# An antibody Fv against a Pedobacter DUF1902 protein

The target, a DUF1902 domain-containing protein from Pedobacter: MKLSDYPSNKTVFSTIYVTRKNAPLTYVSIDEDGDIQALSDDEAEMEEAVIITVEQLLSIDPSLKTIDDIHNGASYDKDPESDIWVKS

The starting Fv: VH: QVQLQQPGAELVRPGASVKLSCKASGYTSTRVYFNWFKQRPDQGLEWIGRIGLRTDEAHYNQKFKDKAILTVDRSSSTAYMQLSSLTSEDSAVYYCTRTPNFPVGDIDKTYWGQGTSVTVSS VL: DVVMTQTPLSLPVSLGDQASISCRSSQTLLTPIGINQLHWYLQKPGQSPKLLIYKASNRASGVPDRFSGSGSGTDFTLKISRVEAEDLGVYFCSQDLRRQMTFGGGTKLEIK

Here is the predicted structure of the unmutated complex.
Amino acid sequence: MKLSDYPSNKTVFSTIYVTRKNAPLTYVSIDEDGDIQALSDDEAEMEEAVIITVEQLLSIDPSLKTIDDIHNGASYDKDPESDIWVKS
Amino acid sequence: QVQLQQPGAELVRPGASVKLSCKASGYTSTRVYFNWFKQRPDQGLEWIGRIGLRTDEAHYNQKFKDKAILTVDRSSSTAYMQLSSLTSEDSAVYYCTRTPNFPVGDIDKTYWGQGTSVTVSS
Amino acid sequence: DVVMTQTPLSLPVSLGDQASISCRSSQTLLTPIGINQLHWYLQKPGQSPKLLIYKASNRASGVPDRFSGSGSGTDFTLKISRVEAEDLGVYFCSQDLRRQMTFGGGTKLEIK
């Protein structure tokens, strides 16, 4: 499964660092309930959390389209040297 | 499946320092925070501080800023807290916790150590 | 600093009674995305705290449905609809915003 296989308006939990401060995305996870988090390396607080869509997430980092084994319970780290997503 | 191991007890002398450990085992991710708490008998919990395993960035309760130093060893998934200039006020049970990632982690996925009883005695 | 005020400090009950514990914060715990960062724990003697309710109203895994949490912003309540012997101990509320964690002073639930 790819992230693009979700509805385009599927909600994603992220932060102001990713959406407002252009911090690079380094982590994406899907929990057992199917909830998606997409984060930078910044130490964020819950009051800095934002909700975006999968469509917005893929626009922020198109390299996420290369992940093809999405499932509940999965997580991925971005290799900073290669821009390749590695399952964690 | 994550387990946190803390030593059960530490007996130390006034004025000394002690370094407490909190070793995580089982399925591990580096995107976790370790928190430390103090609990004296018949008293509530006090948060000492937290440290990110991946970031090595610590945040402290101001009350403990001159008492505690938090460190991590990423290779062994172990958090450490050094307490300095020990007095009888430092005699307490010290808990560590490990919470997965952002922002303060996912609180319902937090694992608790069993606590280390520190006794400061001459 | 966010101050957590918990009442009562002691709550004597008979088994089967309803119990209610209040927690009030000095600053709002409601985040911009609509999540209250208020949590409830039970601590039994000689044990570490056990999470009961997280984010104001969500029961942690394995927590019986006689436990419920409610409230938003600065005022929160934990209710136990029918107290059982295993529920005795000290209850704490906590918050984890603003790069700090703070706790209420505790409520001892005990048999009268």

The site combined an acidic stretch of the target, from Asp41 to Glu48, with a hydrophobic patch around Phe13, Leu39 and Met46. Every structure and binding effect here was a model's prediction, and none was measured. Residues are numbered sequentially along each chain.

## The heavy chain at the acidic stretch

Round 1 paired heavy-chain Arg31Leu and Glu57Ala. Arg31 had hydrogen-bonded to target Thr26, rested on Tyr27 and formed salt bridges with Asp41 and Asp77, while Glu57 sat near the like charge of target Glu43. Predicted affinity decreased. Leucine touched target Tyr27 and Leu39 but made no polar bonds, a loss that probably outweighed any relief from repulsion.

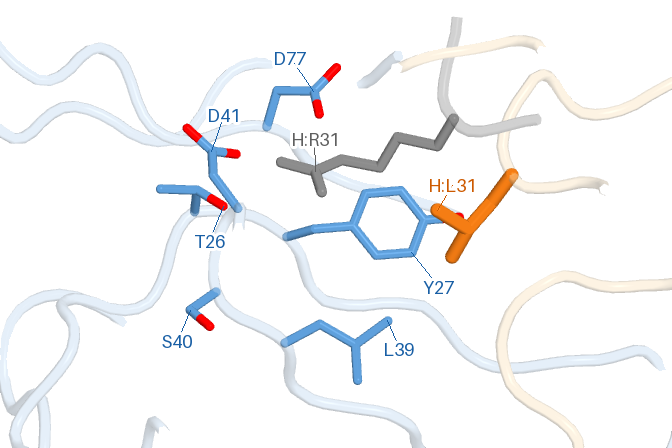
Heavy-chain Arg31Leu near target Thr26, Tyr27, Asp41 and Asp77, with the old side chain gray, the new one orange and the target blue. Only one of the repeated predictions is pictured each time, with dashes for its possible hydrogen bonds; the description keeps to bonds found in a majority of the models.

Round 2 tried heavy-chain Arg50Tyr and Asn101Thr. The arginine had formed a salt bridge with target Glu45, and the asparagine had grazed Leu39. This variant was predicted to bind more weakly. Threonine met target Glu43, but tyrosine found no steady partner, so the missing bridge was the likelier cost.

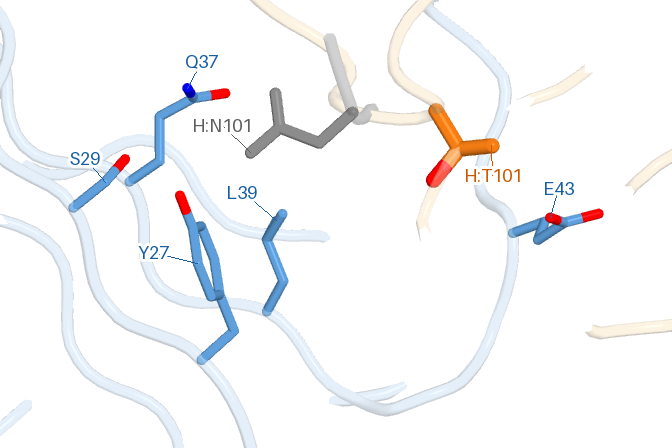
Heavy-chain Asn101Thr near target Leu39 and Glu43.

## CDR-H3 and its neighbors

Round 3 introduced heavy-chain Pro103Asp and Val104Pro. Pro103 had lain against target Glu45 and Met46, whereas Val104 had no stable contact. Predicted affinity increased, and this became the working design. Asp103 only brushed target Met46, but Pro104 settled onto Phe13 and Met46, and heavy-chain Phe102 also reached Met46. Moving the rigid proline may have fitted the loop to the hydrophobic patch.

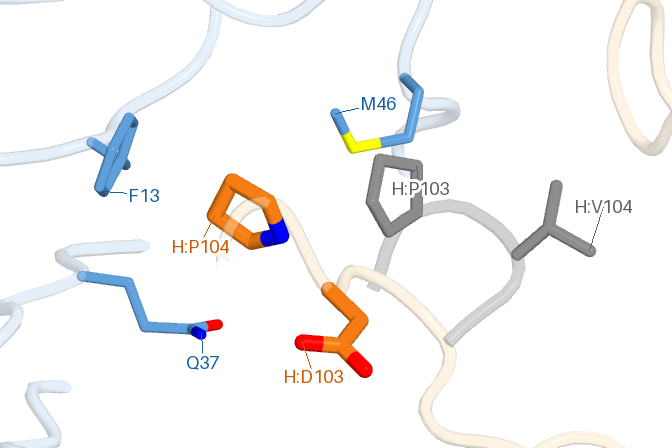
Heavy-chain Pro103Asp and Val104Pro near target Phe13 and Met46, with the old binder laid onto the new pose.

Round 4 combined heavy-chain Phe102Met with light-chain Thr31Tyr. Phe102 now spanned target Thr15, Leu39, Ala44, Met46 and Ala49, and Thr31 touched Met46. The pair was predicted to bind far more weakly. Tyrosine added target Glu47, but methionine held only Leu39, suggesting that a flexible chain covered the patch poorly.

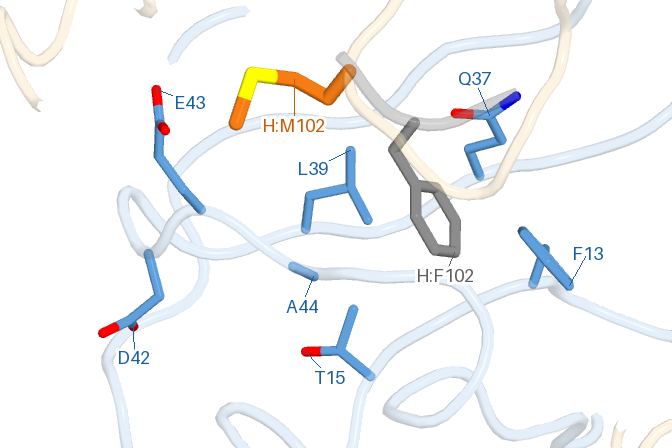
Heavy-chain Phe102Met near target Thr15, Leu39 and Ala44.

In round 5, heavy-chain Phe102Ile and Pro104Asn replaced that same phenylalanine and the proline on target Phe13 and Met46. Predicted affinity fell. Isoleucine still made broad contact, while asparagine kept only Phe13. Losing the aromatic face or the proline's stiffness could have been responsible.

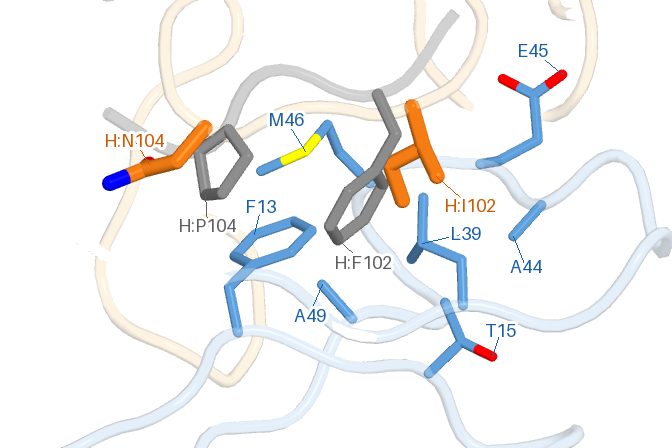
Heavy-chain Phe102Ile and Pro104Asn near target Phe13, Leu39 and Met46.

## Polar side chains around the patch

Round 6 made heavy-chain Arg31Gln and light-chain Gln37Leu. Arg31 had bonded to target Thr26, Asp41 and the Ser40 backbone while leaning on Tyr27, and Gln37 had touched Met46. Predicted affinity decreased sharply. Leucine preserved the Met46 contact, but the new glutamine retained only Tyr27, again pointing to arginine's charge and hydrogen bonds.

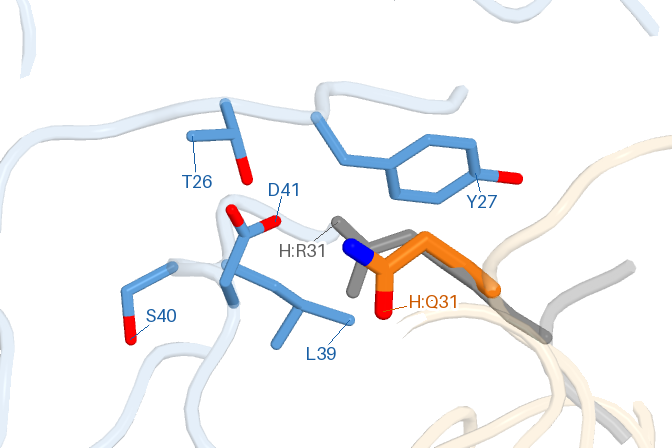
Heavy-chain Arg31Gln near target Thr26, Tyr27, Ser40 and Asp41.

Round 7 brought heavy-chain Asn101Glu and light-chain Gln37Met. Asn101 had skimmed target Glu43 and Ala44, and Gln37 lay against Met46. The result was predicted to bind more tightly, and both edits entered the working design. Methionine may have suited the nonpolar Met46 better, but Glu101 put a like charge beside target Glu43, and the contacts did not readily explain the gain.

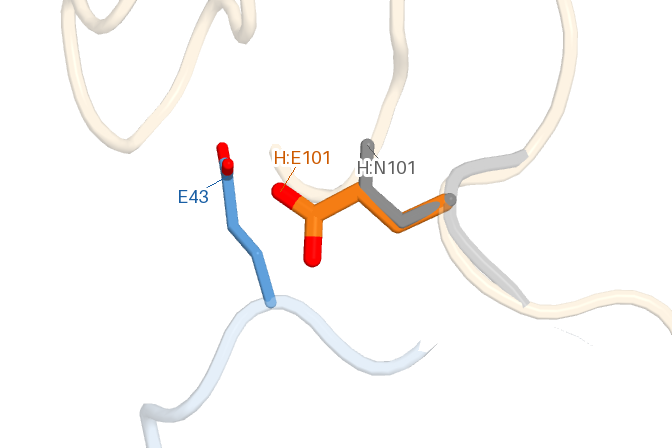
Heavy-chain Asn101Glu beside target Glu43.

Round 8 tested heavy-chain Tyr27Trp and Glu57Arg, whose original residues had only faint contact with target Ser88 and Glu43, respectively. Predicted affinity was essentially unchanged, and the working design stayed. Tryptophan made no steady contact, while arginine formed a salt bridge with Glu43. Such a peripheral bridge may have been worth little against competing water.

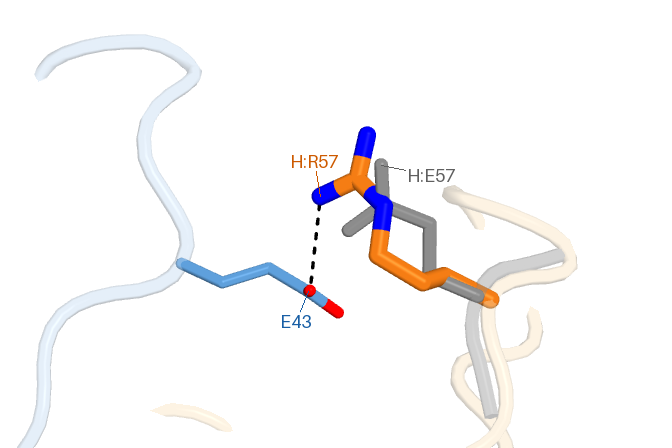
Heavy-chain Glu57Arg beside target Glu43.

## The hydrophobic patch

Round 9 joined heavy-chain Phe102Gly with light-chain Asp96Gly, removing the ring over the patch and a side chain that grazed target Glu45. Predicted affinity dropped steeply. Gly96 lost contact, and Gly102 merely skimmed target Phe13, Gln37 and Leu39, presumably leaving the patch poorly covered.

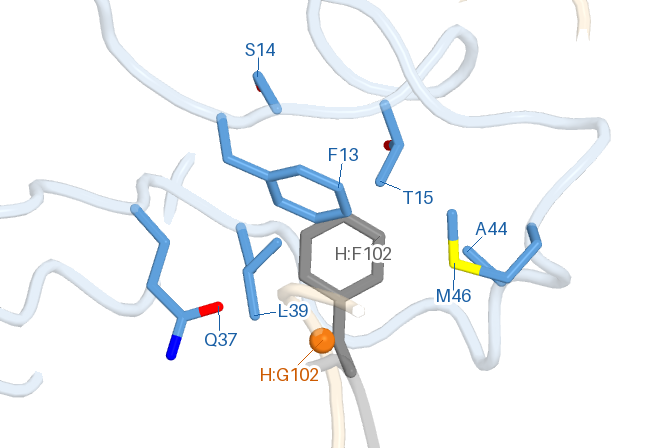
Heavy-chain Phe102Gly near target Phe13, Gln37 and Leu39.

Round 10 used heavy-chain Tyr27Phe and Phe102Arg, changing the tyrosine near target Ser88 and, again, the ring on the patch. The Fv was predicted to bind much more weakly. Phe27 had no lasting contact, and arginine reached only target Leu39 and Ala44. A charge was probably ill suited to this nonpolar spot.

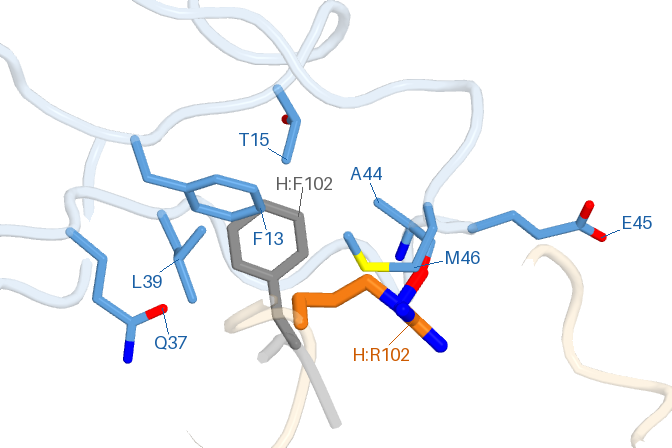
Heavy-chain Phe102Arg near target Leu39, Ala44 and Met46.

Round 11 paired heavy-chain Phe102Arg, over the same patch, with heavy-chain Tyr33Phe, where tyrosine had rested on target Glu43. Predicted affinity again decreased greatly. Phe33 kept that contact, while arginine touched only target Gln37. Two different, conservative partner edits made the arginine the likely common cause.

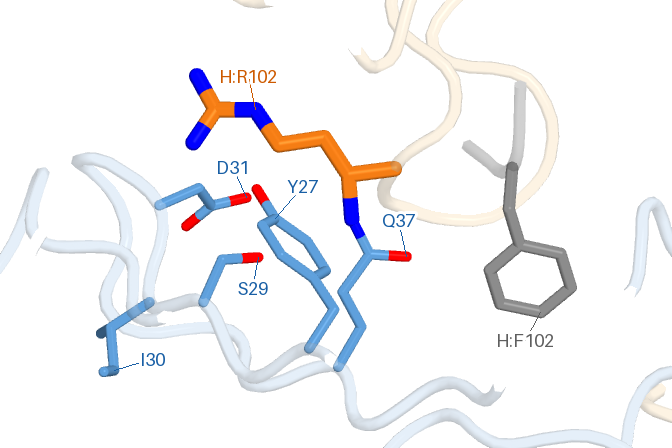
Heavy-chain Phe102Arg near target Gln37, with the old binder laid onto the new pose.

Round 12 made heavy-chain Tyr33Lys and Pro104Trp, replacing the tyrosine on target Glu43 and the proline on Phe13 and Met46. Binding was predicted to weaken. Tryptophan kept the proline's partners and added target Gln37 and Ala49, but lysine engaged nothing steadily. The extra surface perhaps could not repay the loss of the tyrosine or of loop rigidity.

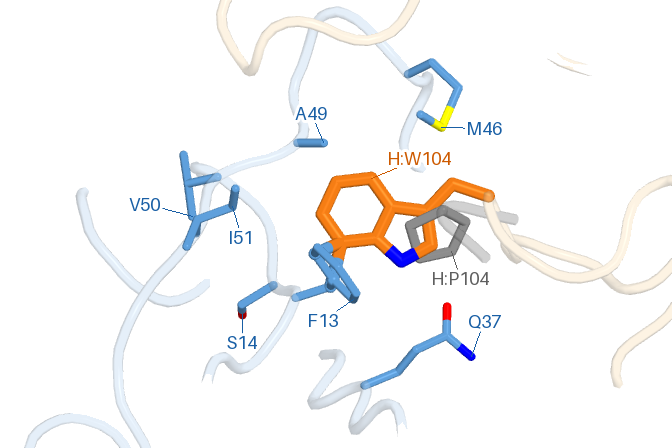
Heavy-chain Pro104Trp near target Phe13, Gln37, Met46 and Ala49.

## The light-chain loops and the flanks of the site

Round 13 combined heavy-chain Gly105His with light-chain Thr31Lys. The glycine had lightly contacted target Asp31 and Asp35, and the threonine had sat on Met46. A large decrease in predicted affinity followed. Lysine traded Met46 for a salt bridge with target Glu47, histidine found no partner, and heavy-chain Ile107 left target Asp33. Both positions may have needed small residues.

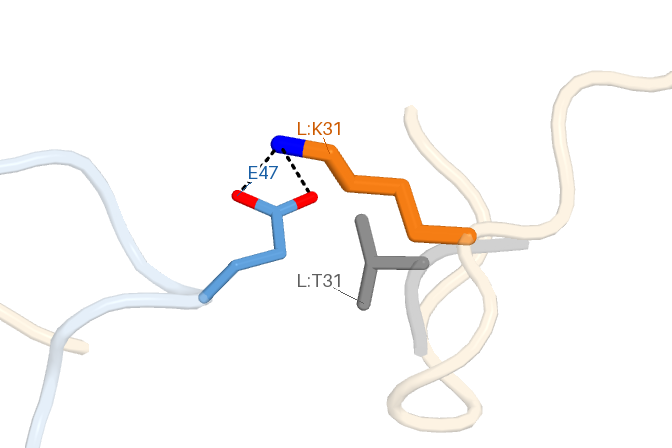
Light-chain Thr31Lys beside target Glu47, with the old binder laid onto the new pose.

Round 14 tried heavy-chain Phe102Tyr and light-chain Leu97Trp, changing the ring on the patch and a leucine against target Met46. The variant was predicted to bind more weakly. Yet tyrosine covered the patch broadly and hydrogen-bonded to the target's Ser14 backbone, while tryptophan touched Met46 and Glu47. These contacts left the decrease unexplained.

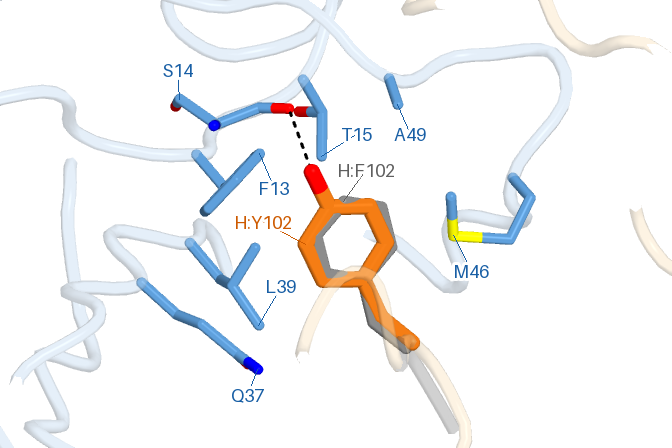
Heavy-chain Phe102Tyr near target Phe13, Ser14, Leu39 and Met46.

Round 15 introduced heavy-chain Arg31Trp and light-chain Arg99Tyr. The first arginine had held target Thr26, Tyr27, Ser40 and Asp41, and the second had bridged to Glu45 and Glu48. Predicted affinity fell heavily. The model could not place this Fv with confidence, so its new contacts were unknown, though losing two positive charges against an acidic site was a plausible cause.

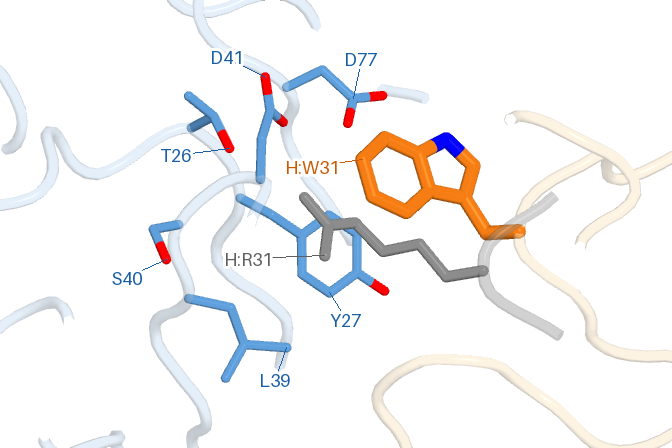
Heavy-chain Arg31Trp near target Thr26, Tyr27 and Asp41, with the variant laid onto the earlier design's pose.

Round 16 made heavy-chain Arg54Thr and Gly105Leu. Arg54 had held target Asp41 through a salt bridge and a backbone hydrogen bond, while Gly105 skirted Asp31 and Asp35. This Fv was predicted to bind far more weakly. Threonine lost contact, and leucine lay against both Asp31 and Asp35 as well as target Phe13. The lost bridge, the loss of glycine's flexibility, or both may have mattered.

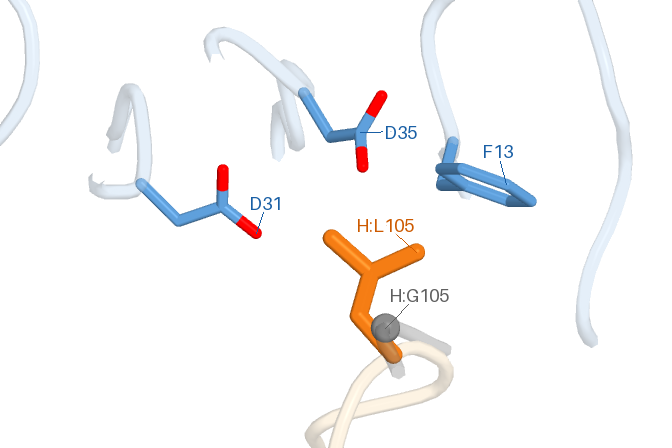
Heavy-chain Gly105Leu near target Phe13, Asp31 and Asp35.

## The whole interface

The best design came from round 7 and was predicted to bind far more tightly than the start, with a confidently modelled interface. It carried heavy-chain Asn101Glu, Pro103Asp and Val104Pro, plus light-chain Gln37Met.

Its sequence: VH: QVQLQQPGAELVRPGASVKLSCKASGYTSTRVYFNWFKQRPDQGLEWIGRIGLRTDEAHYNQKFKDKAILTVDRSSSTAYMQLSSLTSEDSAVYYCTRTPEFDPGDIDKTYWGQGTSVTVSS VL: DVVMTQTPLSLPVSLGDQASISCRSSQTLLTPIGINMLHWYLQKPGQSPKLLIYKASNRASGVPDRFSGSGSGTDFTLKISRVEAEDLGVYFCSQDLRRQMTFGGGTKLEIK

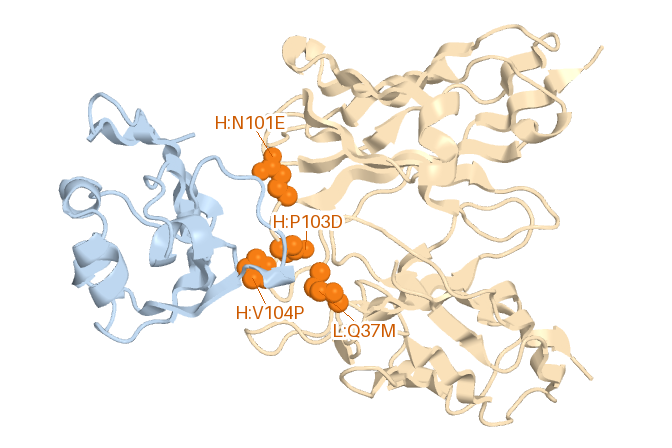
The final complex, with the target pale blue, the binder pale orange and side chains that differ from the start as orange spheres.

Because edits came in pairs, the lessons for single positions remained inferences. The predictions favored a nonpolar center: heavy-chain Phe102 across target Leu39 and Met46, a rigid heavy-chain Pro104 on Phe13 and Met46, and light-chain Met37 and Leu97 beside Met46. Around it, they favored arginines, with heavy-chain Arg31 and Arg54 on target Asp41, heavy-chain Arg50 on Glu45, and light-chain Arg99 on Glu45 and Glu48.

They disfavored removing those arginines, replacing heavy-chain Phe102, especially with something tiny or charged, and enlarging heavy-chain Gly105 or light-chain Thr31. Extra bulk or new salt bridges at the rim brought no predicted gain in the pairs tried.